The binder covered a patch of a galectin from Unionidae, the freshwater mussels, made mostly of loops with a few adjoining strand residues. Charged and polar side chains shared this surface with a short nonpolar stretch of alanine, phenylalanine and proline. The binder itself was a helical minibinder of 72 residues.

Target sequence: MSRHKKPSVPFHKHLSLHGIDNIIIKGKVLHGGDRFNIWLQRGDGSDPEHVALVFDVRFSYGSDRNLIVCNDRKGGKWGSEERNANAFPFTYGEKFKMTIELHKDEYKIKVGEHHIKEFHHRMPVHDVDTLRVDGKVELEEVKIETILD

Starting binder sequence: MAKKKTQEEKDHEFAVKQAVKVLNTILEKYRSGEMTLEQMVRNIRKYGKNLGPEYQPAFDEIADAFEAAAKQ

Folding the sequences together gives this model.
Amino acid sequence: MSRHKKPSVPFHKHLSLHGIDNIIIKGKVLHGGDRFNIWLQRGDGSDPEHVALVFDVRFSYGSDRNLIVCNDRKGGKWGSEERNANAFPFTYGEKFKMTIELHKDEYKIKVGEHHIKEFHHRMPVHDVDTLRVDGKVELEEVKIETILD
Amino acid sequence: MAKKKTQEEKDHEFAVKQAVKVLNTILEKYRSGEMTLEQMVRNIRKYGKNLGPEYQPAFDEIADAFEAAAKQ
């Protein structure tokens, strides 16, 4: 079995978050795709009962167009959707660098150097043990950086 | 020295640039027949609403212009 340097999608990676981490995702949006999403969850399943953050990028999904939707899930029940973001920073066929910064009270999400979304914690960060990436996206690199002073 | 942009200014310029890309995509789908005029107008207004009250009037004005031009 050979391993690619470029991760496949659906992608799963075990996380051990310390509250001072940046999650860096480099990828490319596939042409004509309906959506892709980033999950911070408990467990490695495709239908997790506990999700600290889903960051759902919707080019076309239901009635949604060019929209980012964030939510949590507890015991299989979705919380209140947050549909606001500073921009829709994804373009078909273009590469992107996304950073999820872990802060005391929230996740701060950047694309390139630009602040896109803040999502206040709804569940303890230590409950998160899996990063999942799914949908119409190609991954180039996924890494976790622990930020030390 | 040259005036240095704040992060807020950089983020605003980025948001405008991305909005133009979104509008161009909507227009291309209308011109190709993939999207009706009604769908185009609705999507332009929806994107403006998604960005918030700072941007919404500009997107509504653009949508109004397309709607008006089509009734010629």

Every structure and outcome here reflects a prediction model's reading of the interface, not a laboratory measurement. Each round made one edit to the parent sequence, meaning the best design up to that point, and was judged against it. The starting design could not be placed on the target with confidence.

Round 1 put Y47F in the binder's second helix and weakened predicted binding. The edit removed only the hydroxyl from an aromatic ring. Neither version had a reliable pose, so contacts could not explain the decline. The starting design remained the parent sequence.

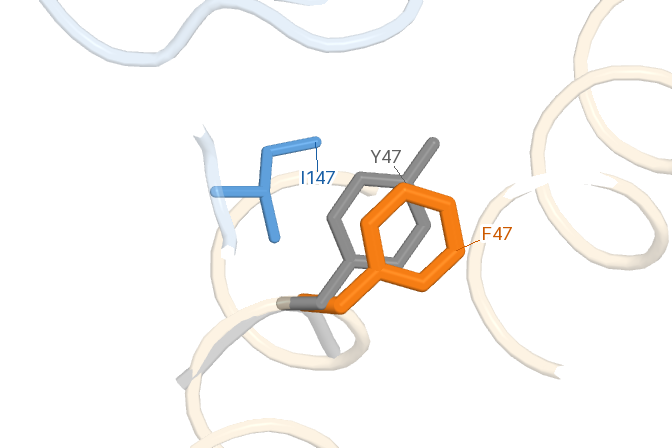
Y47F near target I147, with the old binder laid onto the new pose; close-ups show the old side chain in gray, the new one in orange and target residues in blue. Each close-up shows one of several predicted models, with close polar atoms joined by dashes; some don't hold up in repeat predictions, and the text doesn't count them.

In round 2, T25S in the first helix brought an improvement in predicted affinity over the parent sequence. Serine kept the hydroxyl but shed threonine's methyl branch, and the binder now had a credible pose in which S25 grazed target N66. So light a contact hardly explained the gain, though an unbranched side chain may have suited the helix better or let it approach more closely. T25S was carried forward.

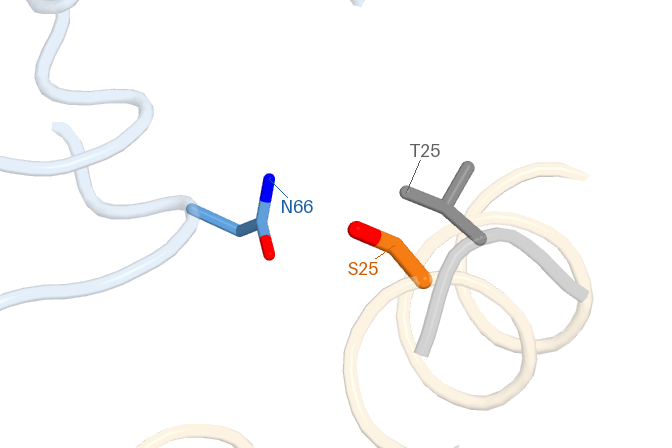
T25S in the binder, beside target N66.

For A15Y in round 3, modelled binding was far lower. The binder's alanine, on the first helix, had just reached target N86 and A87, and with tyrosine there the pose became uncertain. A large ring probably could not fit so close to this target loop. Alanine was retained.

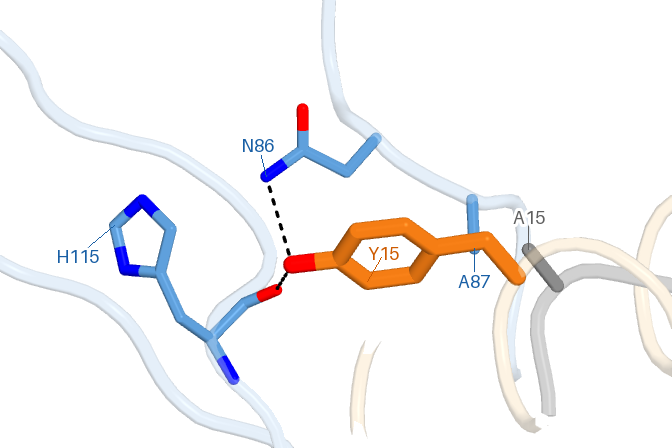
A15Y with target N86, A87 and H115.

Round 4 introduced Q18N into the first helix and greatly weakened predicted binding. Binder Q18 had rested against target A87 and P89 while hydrogen bonding to the backbone of target F88. The variant had no dependable placement. Asparagine offers the same amide on a chain one carbon shorter, which suggested that reach mattered here. The edit was dropped.

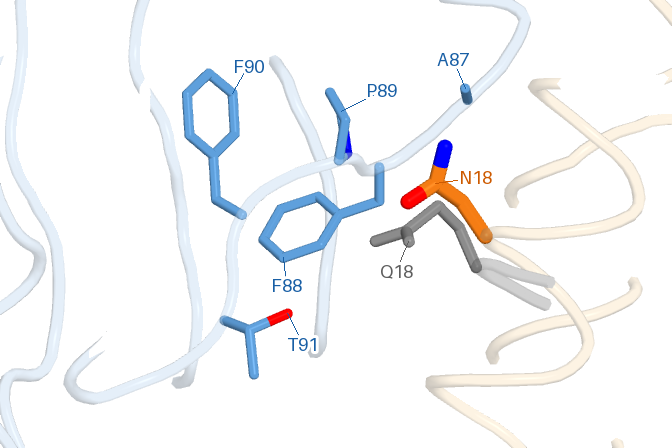
Q18N with the target loop from A87 to T91.

In round 5, K21I brought a steep decline in computed affinity from the parent sequence. Binder K21, one turn further along the first helix, had formed a salt bridge with target E94. Isoleucine has no charge to pair with that carboxylate, a likely reason the variant lacked a well-defined pose. Lysine stayed.

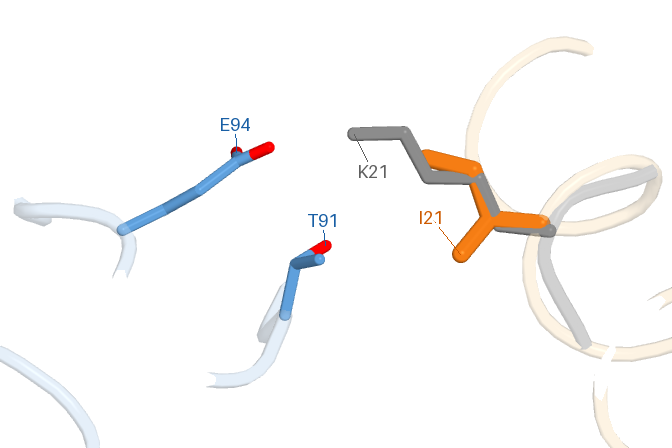
K21I near target T91 and E94, with the variant laid onto the earlier design's pose.

For N50Y in round 6, expected binding was much lower. Binder N50, on the second helix, had lain against target L67 and R83, and its backbone had hydrogen bonded to the backbone of target A85. With tyrosine, the binder could no longer be placed reliably. A bond between two backbones holds the chains close together, so there may have been too little room for a ring. The edit was not kept.

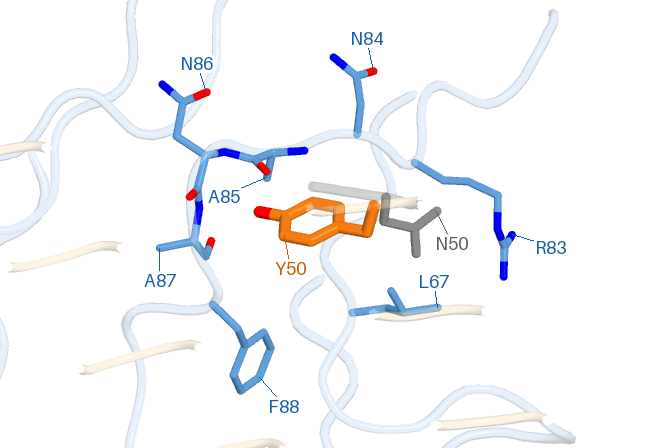
N50Y with target L67 and R83 through F88, with the variant laid onto the earlier design's pose.

Round 7 placed Q18K in the binder and sharply weakened modelled binding. Glutamine's hydrogen bond to the target F88 backbone and its contacts with target A87 and P89 gave way to an unresolved interface. Lysine has ample length, but it replaces a neutral amide with a charge beside a largely nonpolar loop. Taken with Q18N, this implied that the position needed both the reach and the amide. The parent sequence was unchanged.

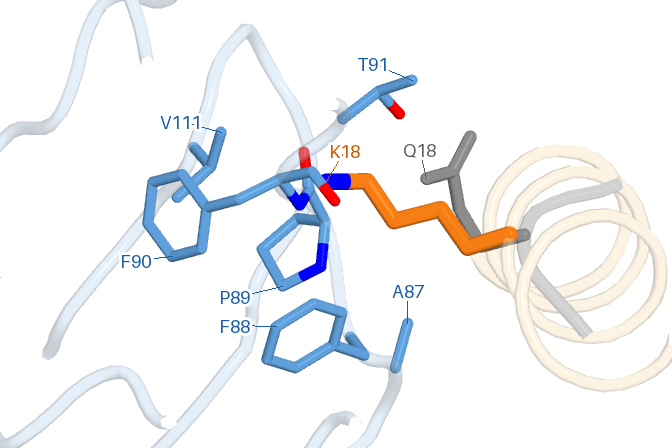
Q18K with target A87 through T91 and V111, with the variant laid onto the earlier design's pose.

In round 8, N50A brought a large improvement in predicted affinity. Alanine gave up asparagine's packing against target L67 and R83 but preserved the backbone hydrogen bond with target A85. Elsewhere, binder K46 gained a hydrogen bond to target S63, while binder L51 eased away from target N86. Alongside N50Y, the result suggested that a small side chain let the second helix seat better, and alanine's strong preference for helices may also have helped. The parent sequence became T25S+N50A.

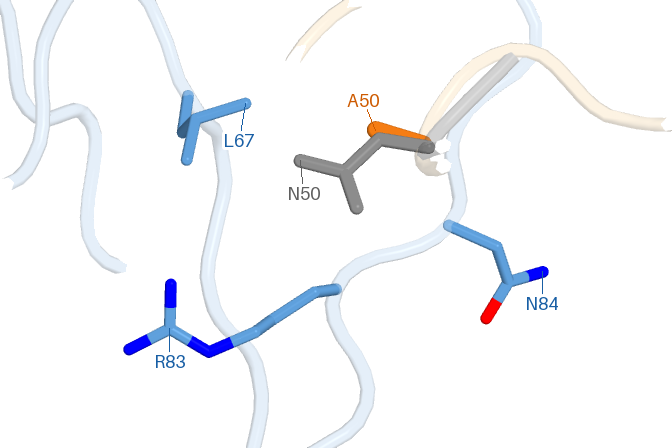
N50A with target L67, R83 and N84.

For K21Y in round 9, computed binding was lower. The salt bridge from binder K21 to target E94 disappeared, and the binder adopted a different pose with Y21 against target H126. That contact belonged to another arrangement altogether, so it added nothing to the existing interface. Two uncharged replacements had now fared worse, pointing to the charge pair as lysine's contribution. The edit was set aside.

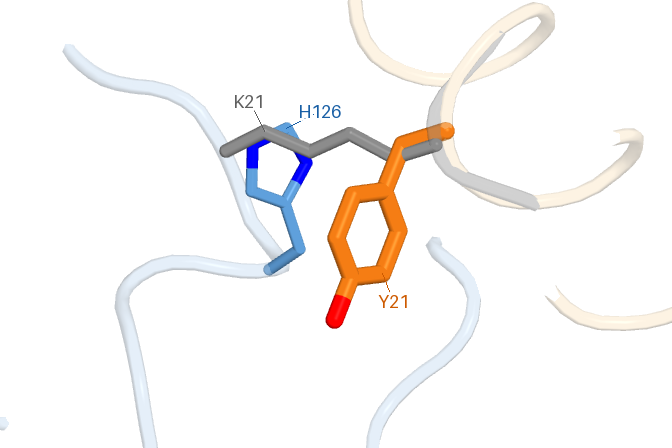
K21Y beside target H126, with the old binder laid onto the new pose.

Round 10 put L51Q in the second helix and greatly weakened predicted binding. Binder L51 had made only glancing contact with target A85, N86 and A87, yet the glutamine variant had no trustworthy pose. Those contacts alone did not account for so large a loss. Leucine may have supported the packing between the binder's own helices, a role poorly suited to a polar amide. Leucine was kept.

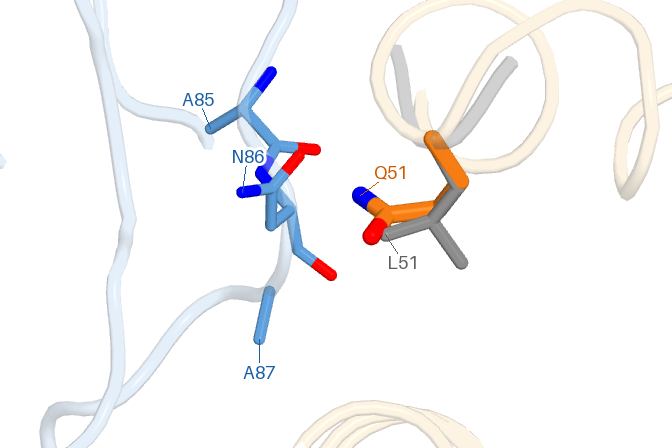
L51Q near target A85, N86 and A87, with the variant laid onto the earlier design's pose.

In round 11, N43E brought no real departure from the parent sequence in predicted affinity. At this site on the second helix, both side chains leaned on target R65, and glutamate formed no salt bridge despite the opposite charges. Binder Y47 gained packing against target N66, but binder K46 lost its hydrogen bond to target S63 and its salt bridge with target D64. These changes may have offset one another. N43E was not carried forward.

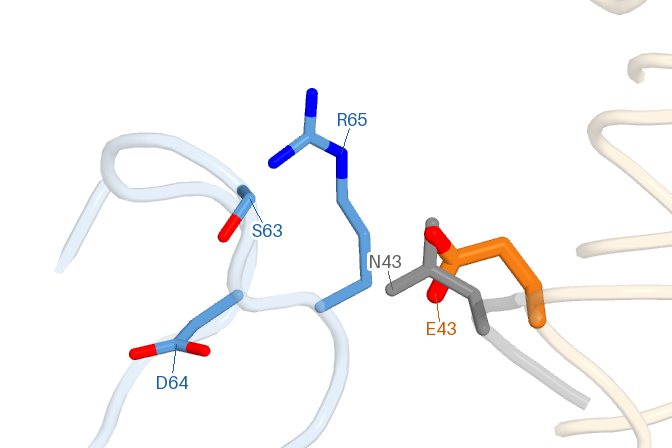
N43E with target S63, D64 and R65.

For D11H in round 12, modelled binding was far lower. Binder D11, on the first helix, had both hydrogen bonded to target H114 and nestled against it. With histidine in its place, the binder's position was unclear. A compact carboxylate is a good acceptor for a histidine's NH, and a second, bulkier ring probably could not reproduce that pairing. Aspartate remained.

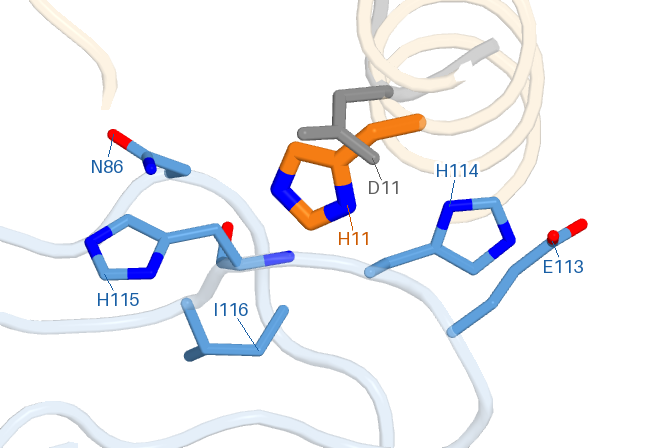
D11H with target N86 and E113 through I116, with the variant laid onto the earlier design's pose.

Round 13 introduced I26L into the first helix and strengthened predicted binding. Isoleucine had only brushed target N66, whereas leucine settled against target R65. The two side chains are equal in size, but leucine branches farther from the backbone, which plausibly helped it meet the nonpolar stem of the arginine. The parent sequence became T25S+I26L+N50A.

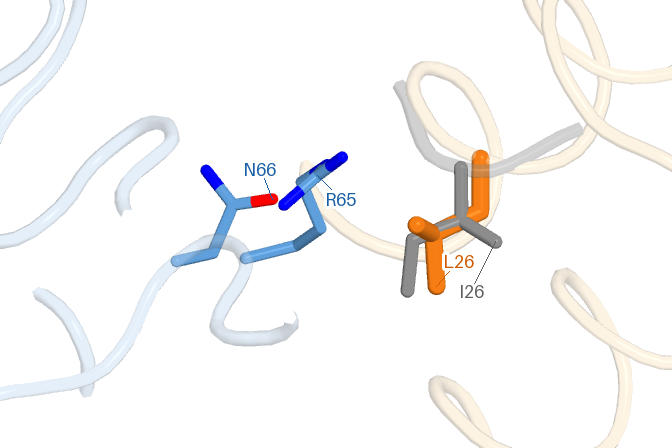
I26L with target R65 and N66.

In round 14, Q18N, tried on this newer parent sequence, brought a steep decline in computed affinity. Binder Q18 had been hydrogen bonding to the target F88 backbone and packing against target F88 and P89. Asparagine instead bonded to the backbone of target V125 and H126, in a different pose. As in round 4, the shorter side chain seemed unable to hold the original loop. Glutamine stayed.

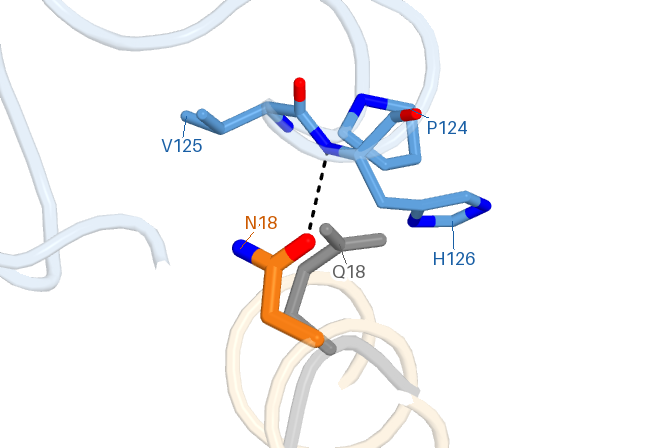
Q18N near target P124, V125 and H126, with the old binder laid onto the new pose.

For F14L in round 15, expected binding was much lower. The ring of binder F14, on the first helix, had spanned target A87 and P89 in the loop and target H114 on a strand. The leucine variant could not be positioned with confidence. Being hydrophobic was apparently not enough, and the broad, flat ring was probably needed to cover both parts of the surface. The edit was discarded.

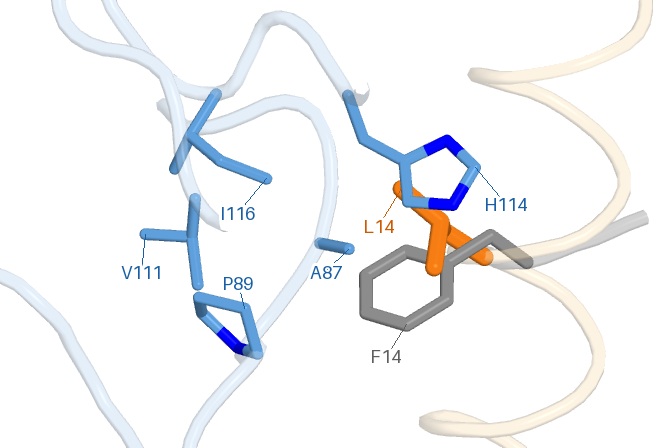
F14L with target A87, P89, V111, H114 and I116, with the variant laid onto the earlier design's pose.

Round 16 placed Y47H in the second helix and left predicted binding about as it was. Tyrosine had packed against target F88 and hydrogen bonded to its backbone. Histidine made the same two kinds of contact with target N66, while binder L51 gained packing against target A87. One ring able to donate a hydrogen bond seemed to stand in for another. That reading also fitted the decline with Y47F, although that round had offered no reliable pose. Tyrosine was retained.

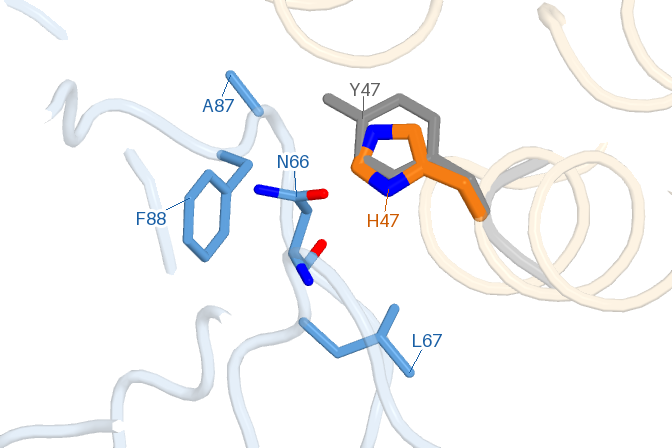
Y47H with target N66, L67, A87 and F88.

The best design overall was T25S+I26L+N50A, which had a confidently modelled interface and was predicted to bind far better than the start.

Final binder sequence: MAKKKTQEEKDHEFAVKQAVKVLNSLLEKYRSGEMTLEQMVRNIRKYGKALGPEYQPAFDEIADAFEAAAKQ

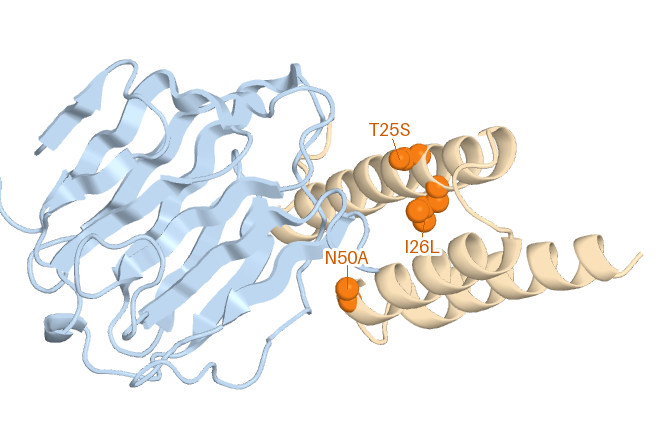
The whole final complex, with the target in pale blue, the binder in pale orange and the side chains that differ from the start as orange spheres.

Against this target, the predictions favored a first helix carrying four particular side chains. These were a carboxylate at binder position 11 for target H114, an aromatic ring at 14 across target A87, P89 and H114, a glutamine at 18 to reach the target F88 backbone, and a positive charge at 21 for target E94. Further along, they preferred serine at binder position 25 and leucine at 26 to their beta-branched relatives, near target N66 and R65. Binder Q7 and K10 also engaged target E113, and binder V22 covered target N66 and F88, but these positions were never varied.

On the binder's second helix, the predictions favored a small residue at 50, where the backbone met target A85, leucine at 51, and a ring capable of hydrogen bonding at 47. Binder K46 linked to target S63 and D64, while position 43 accepted either asparagine or glutamate. The edits to avoid, by these predictions, were bulky rings at binder positions 15 and 50, a shorter or positively charged side chain at 18, loss of the charge at 11 or 21, a smaller aliphatic group at 14, and a polar amide at 51.